# Editing a nanobody against CyaY

The target was the iron-sulfur cluster assembly protein CyaY from Burkholderiales.

Target sequence: MTDLEFLNLAELLLRHVEASCDRFNDETDADIDAQRAGGMVTLSFANGSQIVLNQQKPLHEMWLAAKSGGYHFKWQEGAWTDTKGQGEMLQILSREASAQSGLSLAF

Starting nanobody, numbered sequentially along the chain: EVQLAESGGGLVEPGGSLRLSCAASGRTDNIFIMGWGRQAPGKQRELVATINLVDKTKYVDSVKGRFTISRDNAKNTVYLQMNSLKPEDTAVYYCNAKTMDEDKGVLDSWGQGTQVTVSS

The predicted pose of the binder on its target:
Amino acid sequence: MTDLEFLNLAELLLRHVEASCDRFNDETDADIDAQRAGGMVTLSFANGSQIVLNQQKPLHEMWLAAKSGGYHFKWQEGAWTDTKGQGEMLQILSREASAQSGLSLAF
Amino acid sequence: EVQLAESGGGLVEPGGSLRLSCAASGRTDNIFIMGWGRQAPGKQRELVATINLVDKTKYVDSVKGRFTISRDNAKNTVYLQMNSLKPEDTAVYYCNAKTMDEDKGVLDSWGQGTQVTVSS
Repeated sequence: MTDLEFLNLAELLLRHVEASCDRFNDETDADIDAQRAGGMVTLSFANGSQIVLNQQKPLHEMWLAAKSGGYHFKWQEGAWTDTKGQGEMLQILSREASAQSGLSLAF
Repeated sequence: EVQLAESGGGLVEPGGSLRLSCAASGRTDNIFIMGWGRQAPGKQRELVATINLVDKTKYVDSVKGRFTISRDNAKNTVYLQMNSLKPEDTAVYYCNAKTMDEDKGVLDSWGQGTQVTVSS
């Protein structure tokens, strides 16, 4: 995987996350503030907690930090897969955002 | 680990101004929000102002229009300009950094605090 290939895949993921938060705010009372800074998206929840997604270009990884802990993902077989084999990134993000919002959210 | 050093506190008359500074050192590459909290005697600490990596700011209502958070170009120092100070602003002011920890997730780090006293 080249740096350019990684950056393109990461950008698509970050845009999907932002669009999903817009959808949640339109369809539910989630009120998630999604803020983009280059290769980083910060999700802020009504309870004052955050989830942060960040590119790690030297590793070709996407990192996720939530209230519960940190997670690392690599692009494998058409998906962002946890480096510890615990699942797919959007599933983990959905779980953590649901916990921090108190709603059922699916990214 | 990030370390935070505050300065600029002091005694000021009502209506006066102070400028607080916070220098971040140590590991700073994982900071995604910086801010200022305060703790008045007998009260819980509250965040009063935050600034993110793209200079978007948030304030609690009690300080809007009076306090301004800013950051220098190095992204390692934040300031709190406090104008029109009131006795109810009397508190210890703490610098805050929110960081991405690779194992623990989102962490809050706090400085040692600087005293601000607004008294006639």

All structures and binding effects were predicted from computer-generated models of the interface, and none was measured.

## Step 1: G105S and V106T

Both edits fell in the binder's CDR3 loop. G105 grazed target A65, A66, G69 and G70, while V106 rested on A65 and shared a backbone hydrogen bond with A66. With G105S and V106T in place, predicted binding fell sharply.

No reliable pose emerged, and the starting sequence remained the working design. Added bulk at 105 or polarity at 106 may have disturbed the backbone pairing.

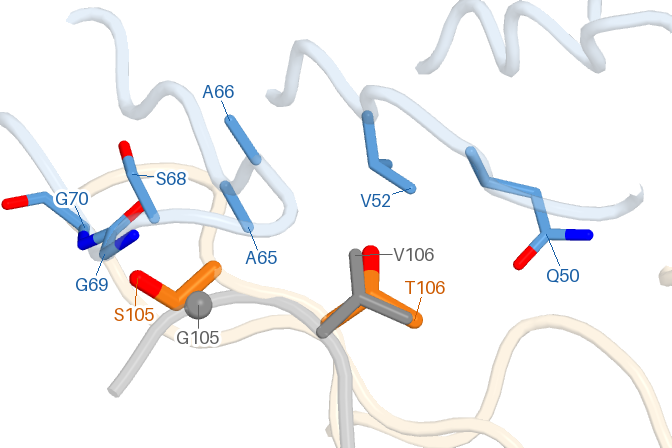
G105S and V106T are overlaid on the earlier pose near target A65, A66 and G70, with old side chains gray, new ones orange and target residues blue. Dashes in these pictures mark polar contacts in a single prediction; some don't hold up in repeat predictions, and the text doesn't count them.

## Step 2: D103Y

Binder D103, in CDR3, formed a backbone-to-backbone hydrogen bond with target G70. Against the working design, the D103Y variant won on predicted affinity and was carried forward.

Tyrosine made the same bond, so the contacts did not explain the gain. Removing the negative charge was one possible cause.

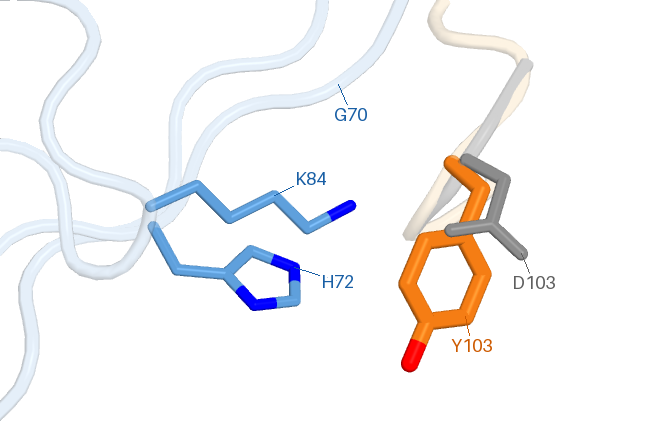
D103Y is shown with target G70, H72 and K84.

## Step 3: N52H and D101V

Binder N52, in CDR2, brushed target Q35, and D101, in CDR3, brushed target A65 and G70. Given N52H and D101V, affinity was expected to stay about level, and neither edit was kept.

H52 lay against target Q35 and T42 and hydrogen-bonded to T42, while V101 made no lasting contact. Binder Y103 also gained a hydrogen bond to target H72. The extra contacts may have been worth little, or the edits may have offset each other.

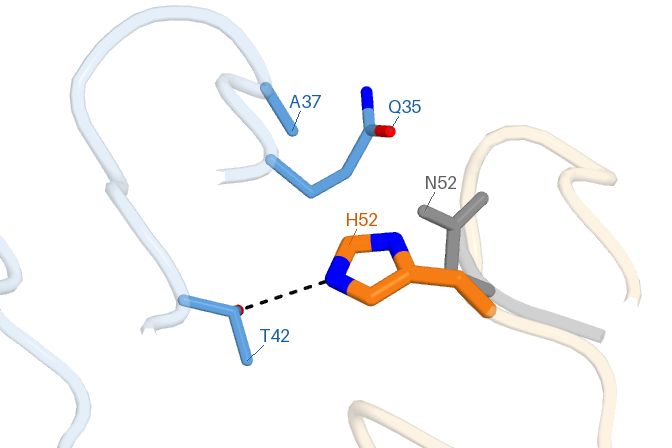
N52H is shown with target Q35, A37 and T42.

## Step 4: E102Y

Binder E102, in CDR3, leaned on target W63 and H72, with a backbone hydrogen bond to H72. When E102Y went into the binder, computed affinity fell, and the edit was dropped.

Tyrosine merely reproduced those contacts, while binder M100 lost touch with target L64, and binder V106 with target Q50. The ring possibly lacked room beside the long M100 side chain.

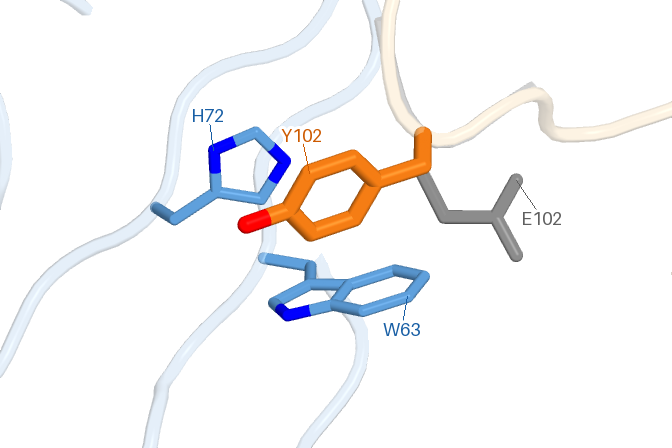
E102Y appears beside target W63 and H72.

## Step 5: D101E and V106S

Binder D101 scarcely reached the target, whereas V106 sat against target Q50, A65 and A66 and paired with the A66 backbone. Once the binder acquired D101E and V106S, the complex was predicted to be far less stable.

The variant could not be placed with confidence and was discarded. Losing valine's nonpolar contact was a plausible cause, although D101E could have contributed.

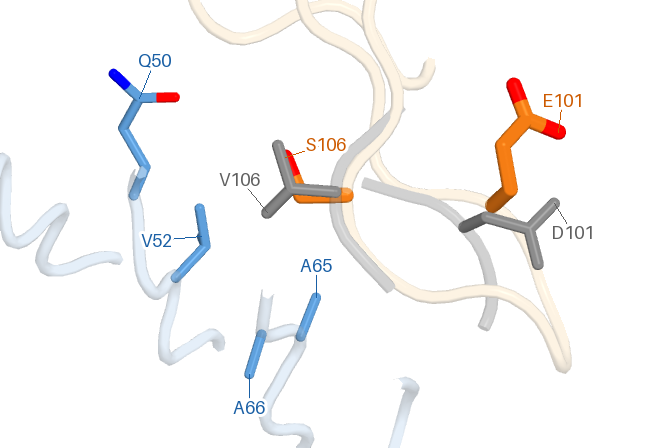
D101E and V106S are overlaid on the earlier pose near target Q50, A65 and A66.

## Step 6: D101Y

This edit changed only binder D101, which lightly touched target A65 and G70. The model suggested that D101Y severely hindered recognition of the target, so aspartate stayed.

There was no trustworthy pose to inspect. Since valine had been tolerated here alongside N52H, the ring's bulk seemed a likelier problem than the lost charge.

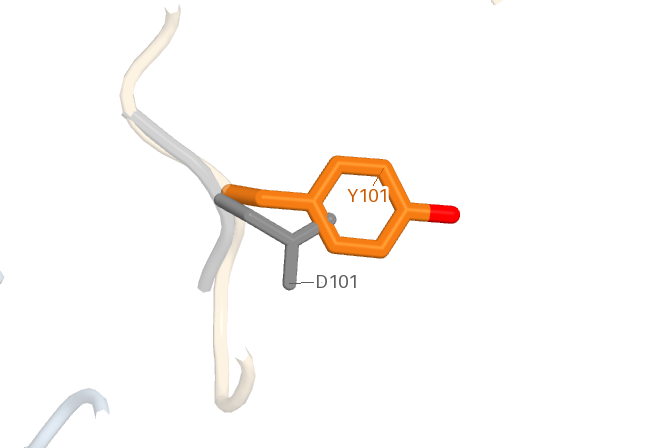
D101Y is shown with no target residue close enough to draw.

## Step 7: M100A and K104M

In CDR3, M100 spread across target V52, N54, W63, L64 and A65, while K104 skimmed target A66 through G70. With M100A and K104M in place, predicted binding rose, and both joined the working design.

A100 touched only target V52, M104 remained peripheral, and binder V106 lost its contact with target Q50. Shrinking contacts did not explain the improvement. Relief of crowding or removal of a charge might have, but neither edit could be credited alone.

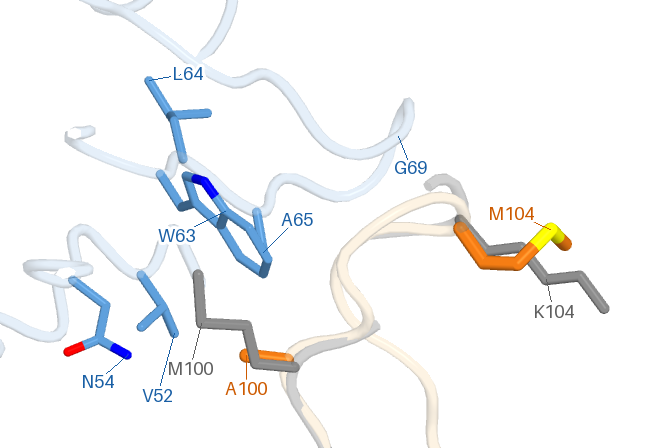
M100A and K104M are shown with target V52, N54, W63, L64, A65 and G69.

## Step 8: Y103F

Binder Y103 held target G70 through a backbone hydrogen bond. Against the working design, the Y103F variant roughly tied on predicted affinity and was not adopted.

Phenylalanine preserved the bond, suggesting that the tyrosine hydroxyl contributed little.

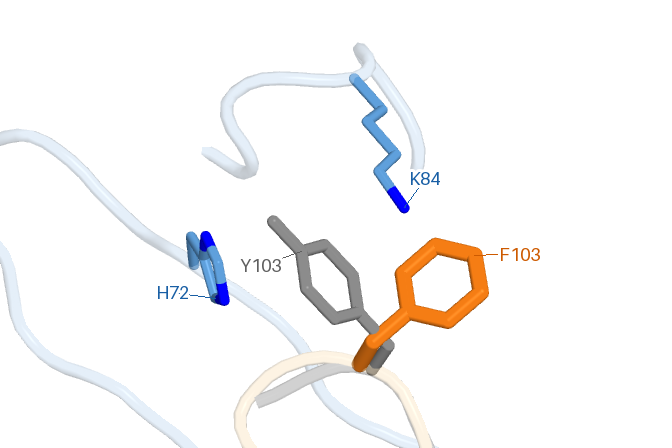
Y103F appears near target H72 and K84.

## Step 9: Y103Q

The same binder tyrosine, bonded to target G70, was next replaced by glutamine. Given Y103Q, affinity was expected to stay about the same, and Y103 was retained.

The backbone bond again survived. With tyrosine, phenylalanine and glutamine performing alike, the gain in step 2 probably owed more to removing aspartate than to adding a ring.

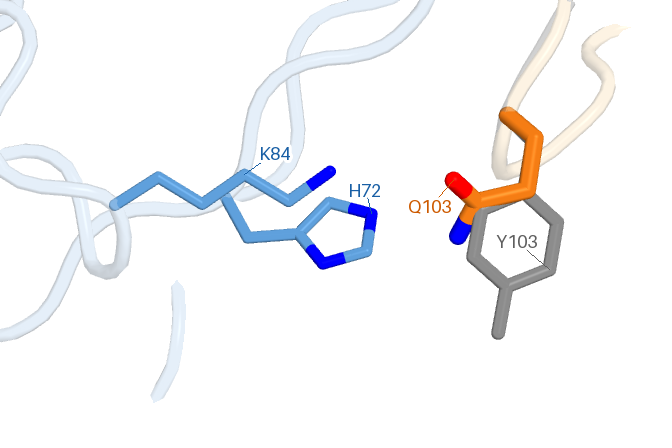
Y103Q appears near target H72 and K84.

## Step 10: F32L and G105S

Binder F32, in CDR1, covered target T42, Q50 and V52, while G105 grazed target A65, A66, G69 and G70. When F32L and G105S went into the binder, computed affinity fell steeply, and both were rejected.

No dependable pose was found. G105S had now appeared in two such variants, hinting that the loop needed glycine's small size or flexibility, but it had a partner edit each time.

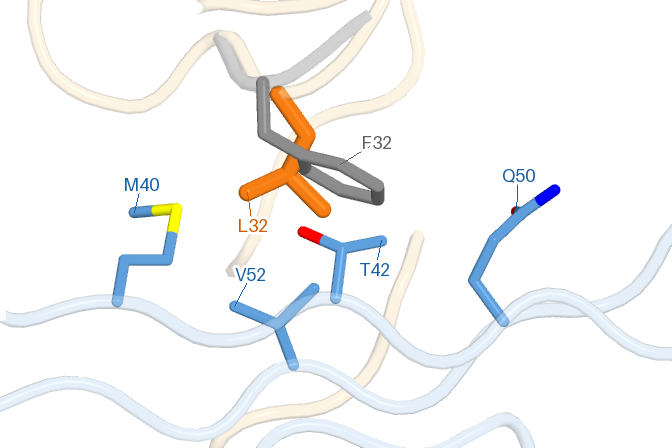
F32L is overlaid on the earlier pose near target M40, T42, Q50 and V52.

## Step 11: N52H and E102Y

Binder N52 still only brushed target Q35, and E102 rested on target W63 with a backbone hydrogen bond to H72. Once the binder acquired N52H and E102Y, the complex was predicted to be more stable, and both edits were kept.

H52 again met target Q35 and hydrogen-bonded to T42. Y102 now lay across target V52, N54, W63, L64 and A65, adding a hydrogen bond to N54 while keeping the one to H72. Binder M100 had occupied this very patch in step 4, so trimming it to alanine had probably made room for the ring. The share of the gain due to each edit remained uncertain.

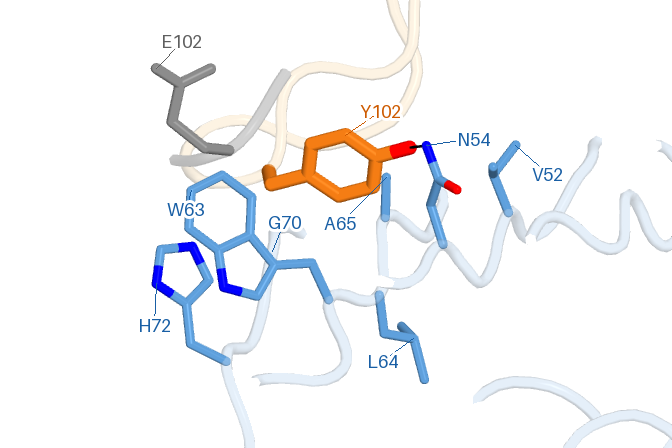
E102Y is shown with target V52, N54, W63, L64, A65 and H72.

## Step 12: F32Q and K58G

Binder F32 lay on target T42, Q50 and V52, and K58, in CDR2, formed a salt bridge with target D33. The model suggested that F32Q and K58G greatly hindered recognition, and the working design stood.

The nanobody took a different pose, with Q32 on target L12 and G58 just reaching target L4. Losing an aromatic contact and a charge pair together probably left the original pose poorly anchored.

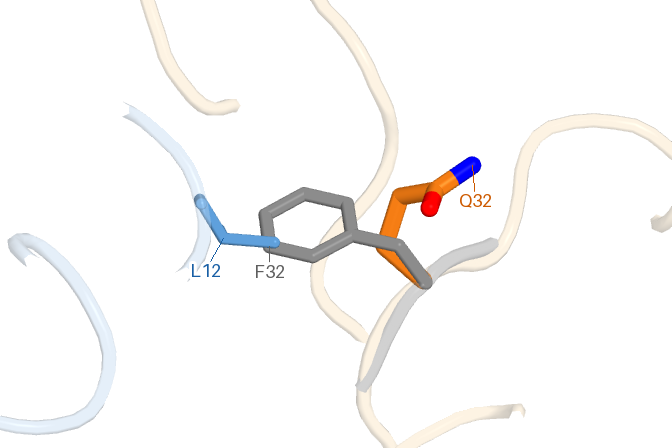
F32Q is shown near target L12, with the old binder overlaid on the new pose.

## Step 13: Y102M

Binder Y102 filled the patch around target W63 and hydrogen-bonded to target N54. With Y102M in place, predicted binding fell, so tyrosine stayed.

Methionine kept only the W63 contact and the backbone bond to target H72. A flexible nonpolar chain apparently could not replace the broad ring and its hydroxyl.

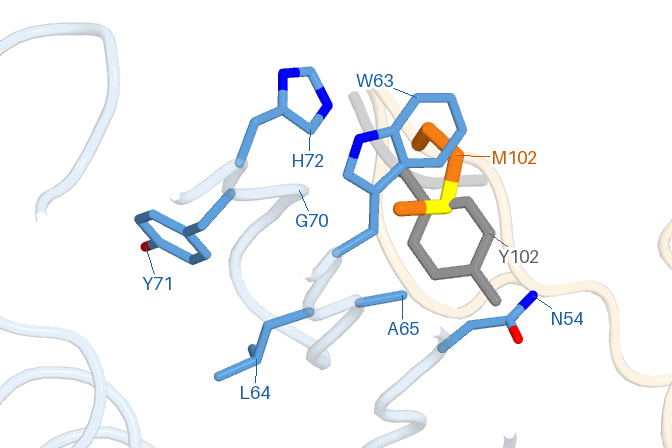
Y102M is shown with target N54, W63, L64, A65 and H72.

## Step 14: Y102K and Y103F

Binder Y102 covered that same patch, while Y103 touched target H72 and bonded to the G70 backbone. Against the working design, the variant with Y102K and Y103F lost heavily on predicted affinity and was set aside.

F103 preserved its predecessor's contacts, but K102 reached only target W63 and H72. Because Y103F had been neutral earlier, lysine was the likelier culprit, bringing a charge to a largely nonpolar patch that it failed to fill.

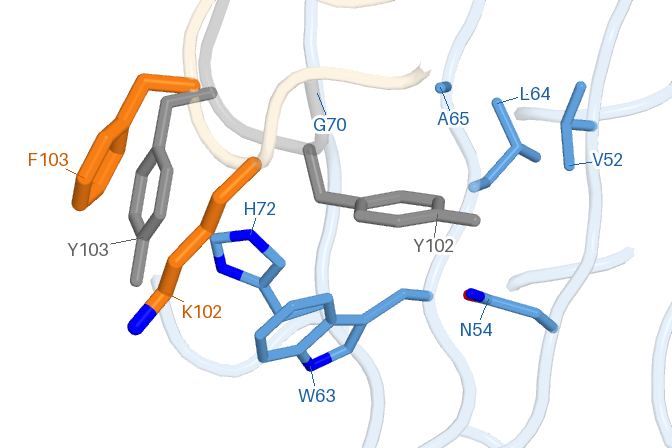
Y102K and Y103F are shown with target V52, N54, W63, G70 and H72.

## Step 15: H52D

Binder H52 sat against target Q35 and T42, hydrogen-bonding to the latter. Given H52D, affinity was expected to decrease greatly, and histidine was retained.

Aspartate hardly reached Q35 and lost T42 altogether. Binder K56 also slipped off Q35, and Y102 off target V52. The short, charged side chain seemed unable to span the gap that histidine had filled.

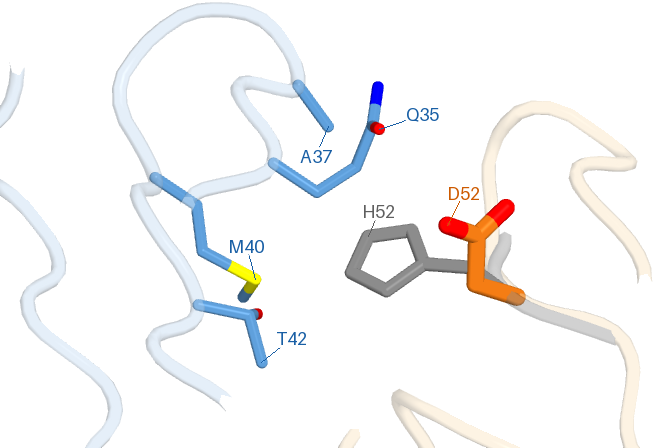
H52D is shown with target Q35, A37, M40 and T42.

## Step 16: V106S

Binder V106 nestled against target A65 and A66 and paired with the A66 backbone. When V106S alone went into the binder, computed affinity plunged, and the edit was discarded.

No convincing pose remained, as in steps 1 and 5, but this time the change at 106 was isolated. Valine's nonpolar branches probably suited the two alanines and helped keep the backbones aligned.

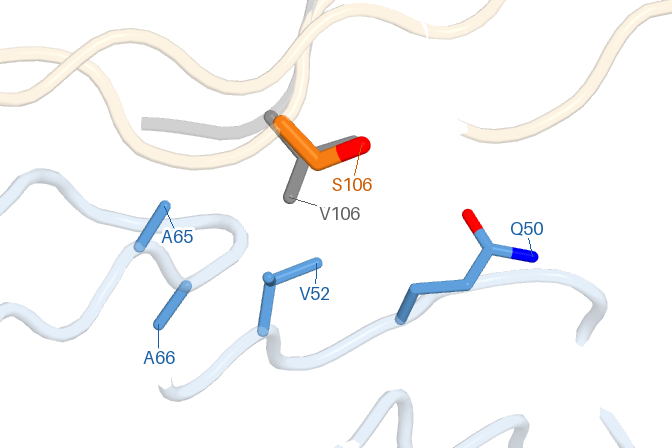
V106S is overlaid on the earlier pose near target Q50, V52, A65 and A66.

## Step 17: T99I

Binder T99, in CDR3, had no persistent contact with the target. Once the binder acquired T99I, the complex was predicted to be more stable, and the edit was carried forward.

Isoleucine made no persistent contact either, so the interface offered no explanation. It may have supported the loop's shape from within the nanobody.

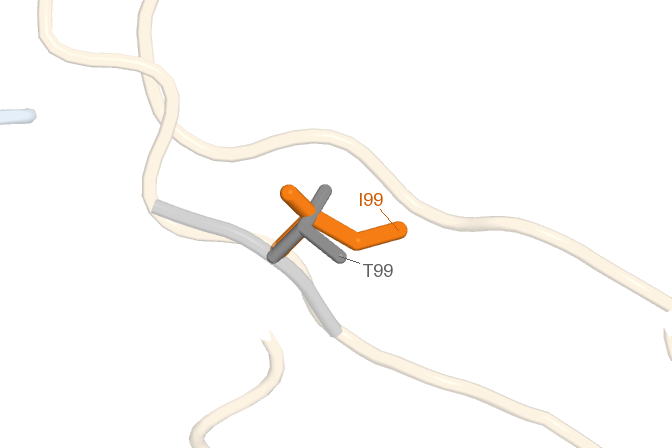
T99I is shown with no target residue close enough to draw.

## Step 18: V54F

Binder V54, in CDR2, rested on target A37. The model suggested that V54F strongly hindered recognition, so valine stayed.

Phenylalanine still touched A37 and found no new partner. The contacts did not account for the loss, though the ring may have been too large for the site.

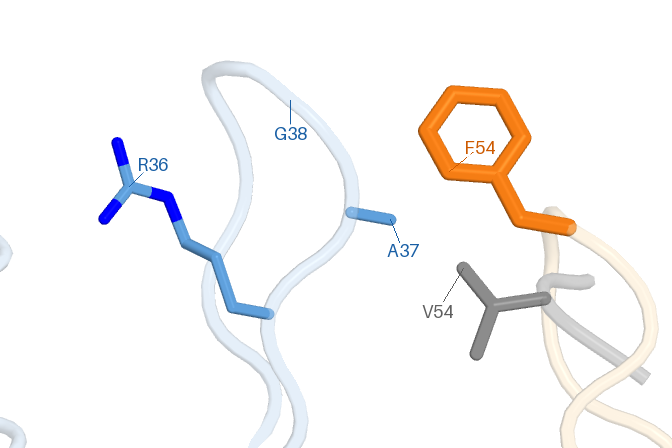
V54F is shown with target R36, A37 and G38.

## The final design

The best design came from step 17 and carried N52H, T99I, M100A, E102Y, D103Y and K104M. It was predicted to bind far better than the starting nanobody, with a confidently modelled interface.

Final sequence: EVQLAESGGGLVEPGGSLRLSCAASGRTDNIFIMGWGRQAPGKQRELVATIHLVDKTKYVDSVKGRFTISRDNAKNTVYLQMNSLKPEDTAVYYCNAKIADYYMGVLDSWGQGTQVTVSS

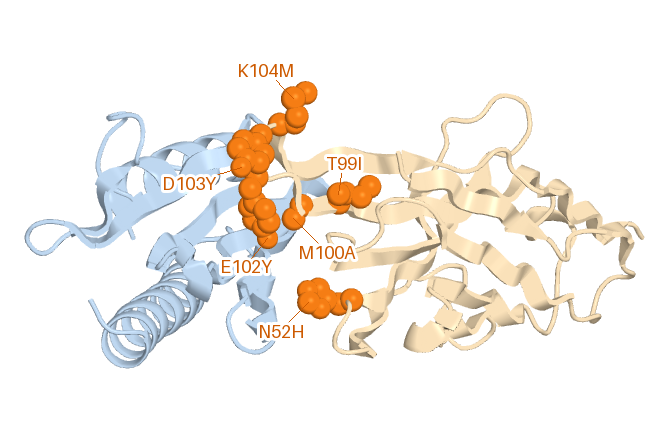
The whole final complex is shown with the target pale blue, the binder pale orange and side chains that differ from the start as orange spheres.

## What the predictions favored

The predictions favored a binder that covered CyaY's strands with closely fitted side chains. In CDR3, this meant tyrosine at 102, spanning the patch around target W63 and bonding to target N54, apparently given room by alanine at 100. It also meant valine at 106, against target A65 and A66. Binder position 103 accepted several uncharged residues, and isoleucine was preferred to threonine at 99 despite making no steady contact.

In CDR2, the favored residues were histidine at 52, bonding to target T42, and a compact valine at 54, against target A37. Binder F32, the K58 salt bridge to target D33, and binder G105 all seemed worth preserving, although they were changed only in paired edits.

The predictions argued against large rings at binder positions 54 and 101, aspartate at 52 or 103, methionine or lysine at 102, and serine at 106. They also disfavored tyrosine at 102 while methionine remained at 100, probably because the two competed for the same patch of the target.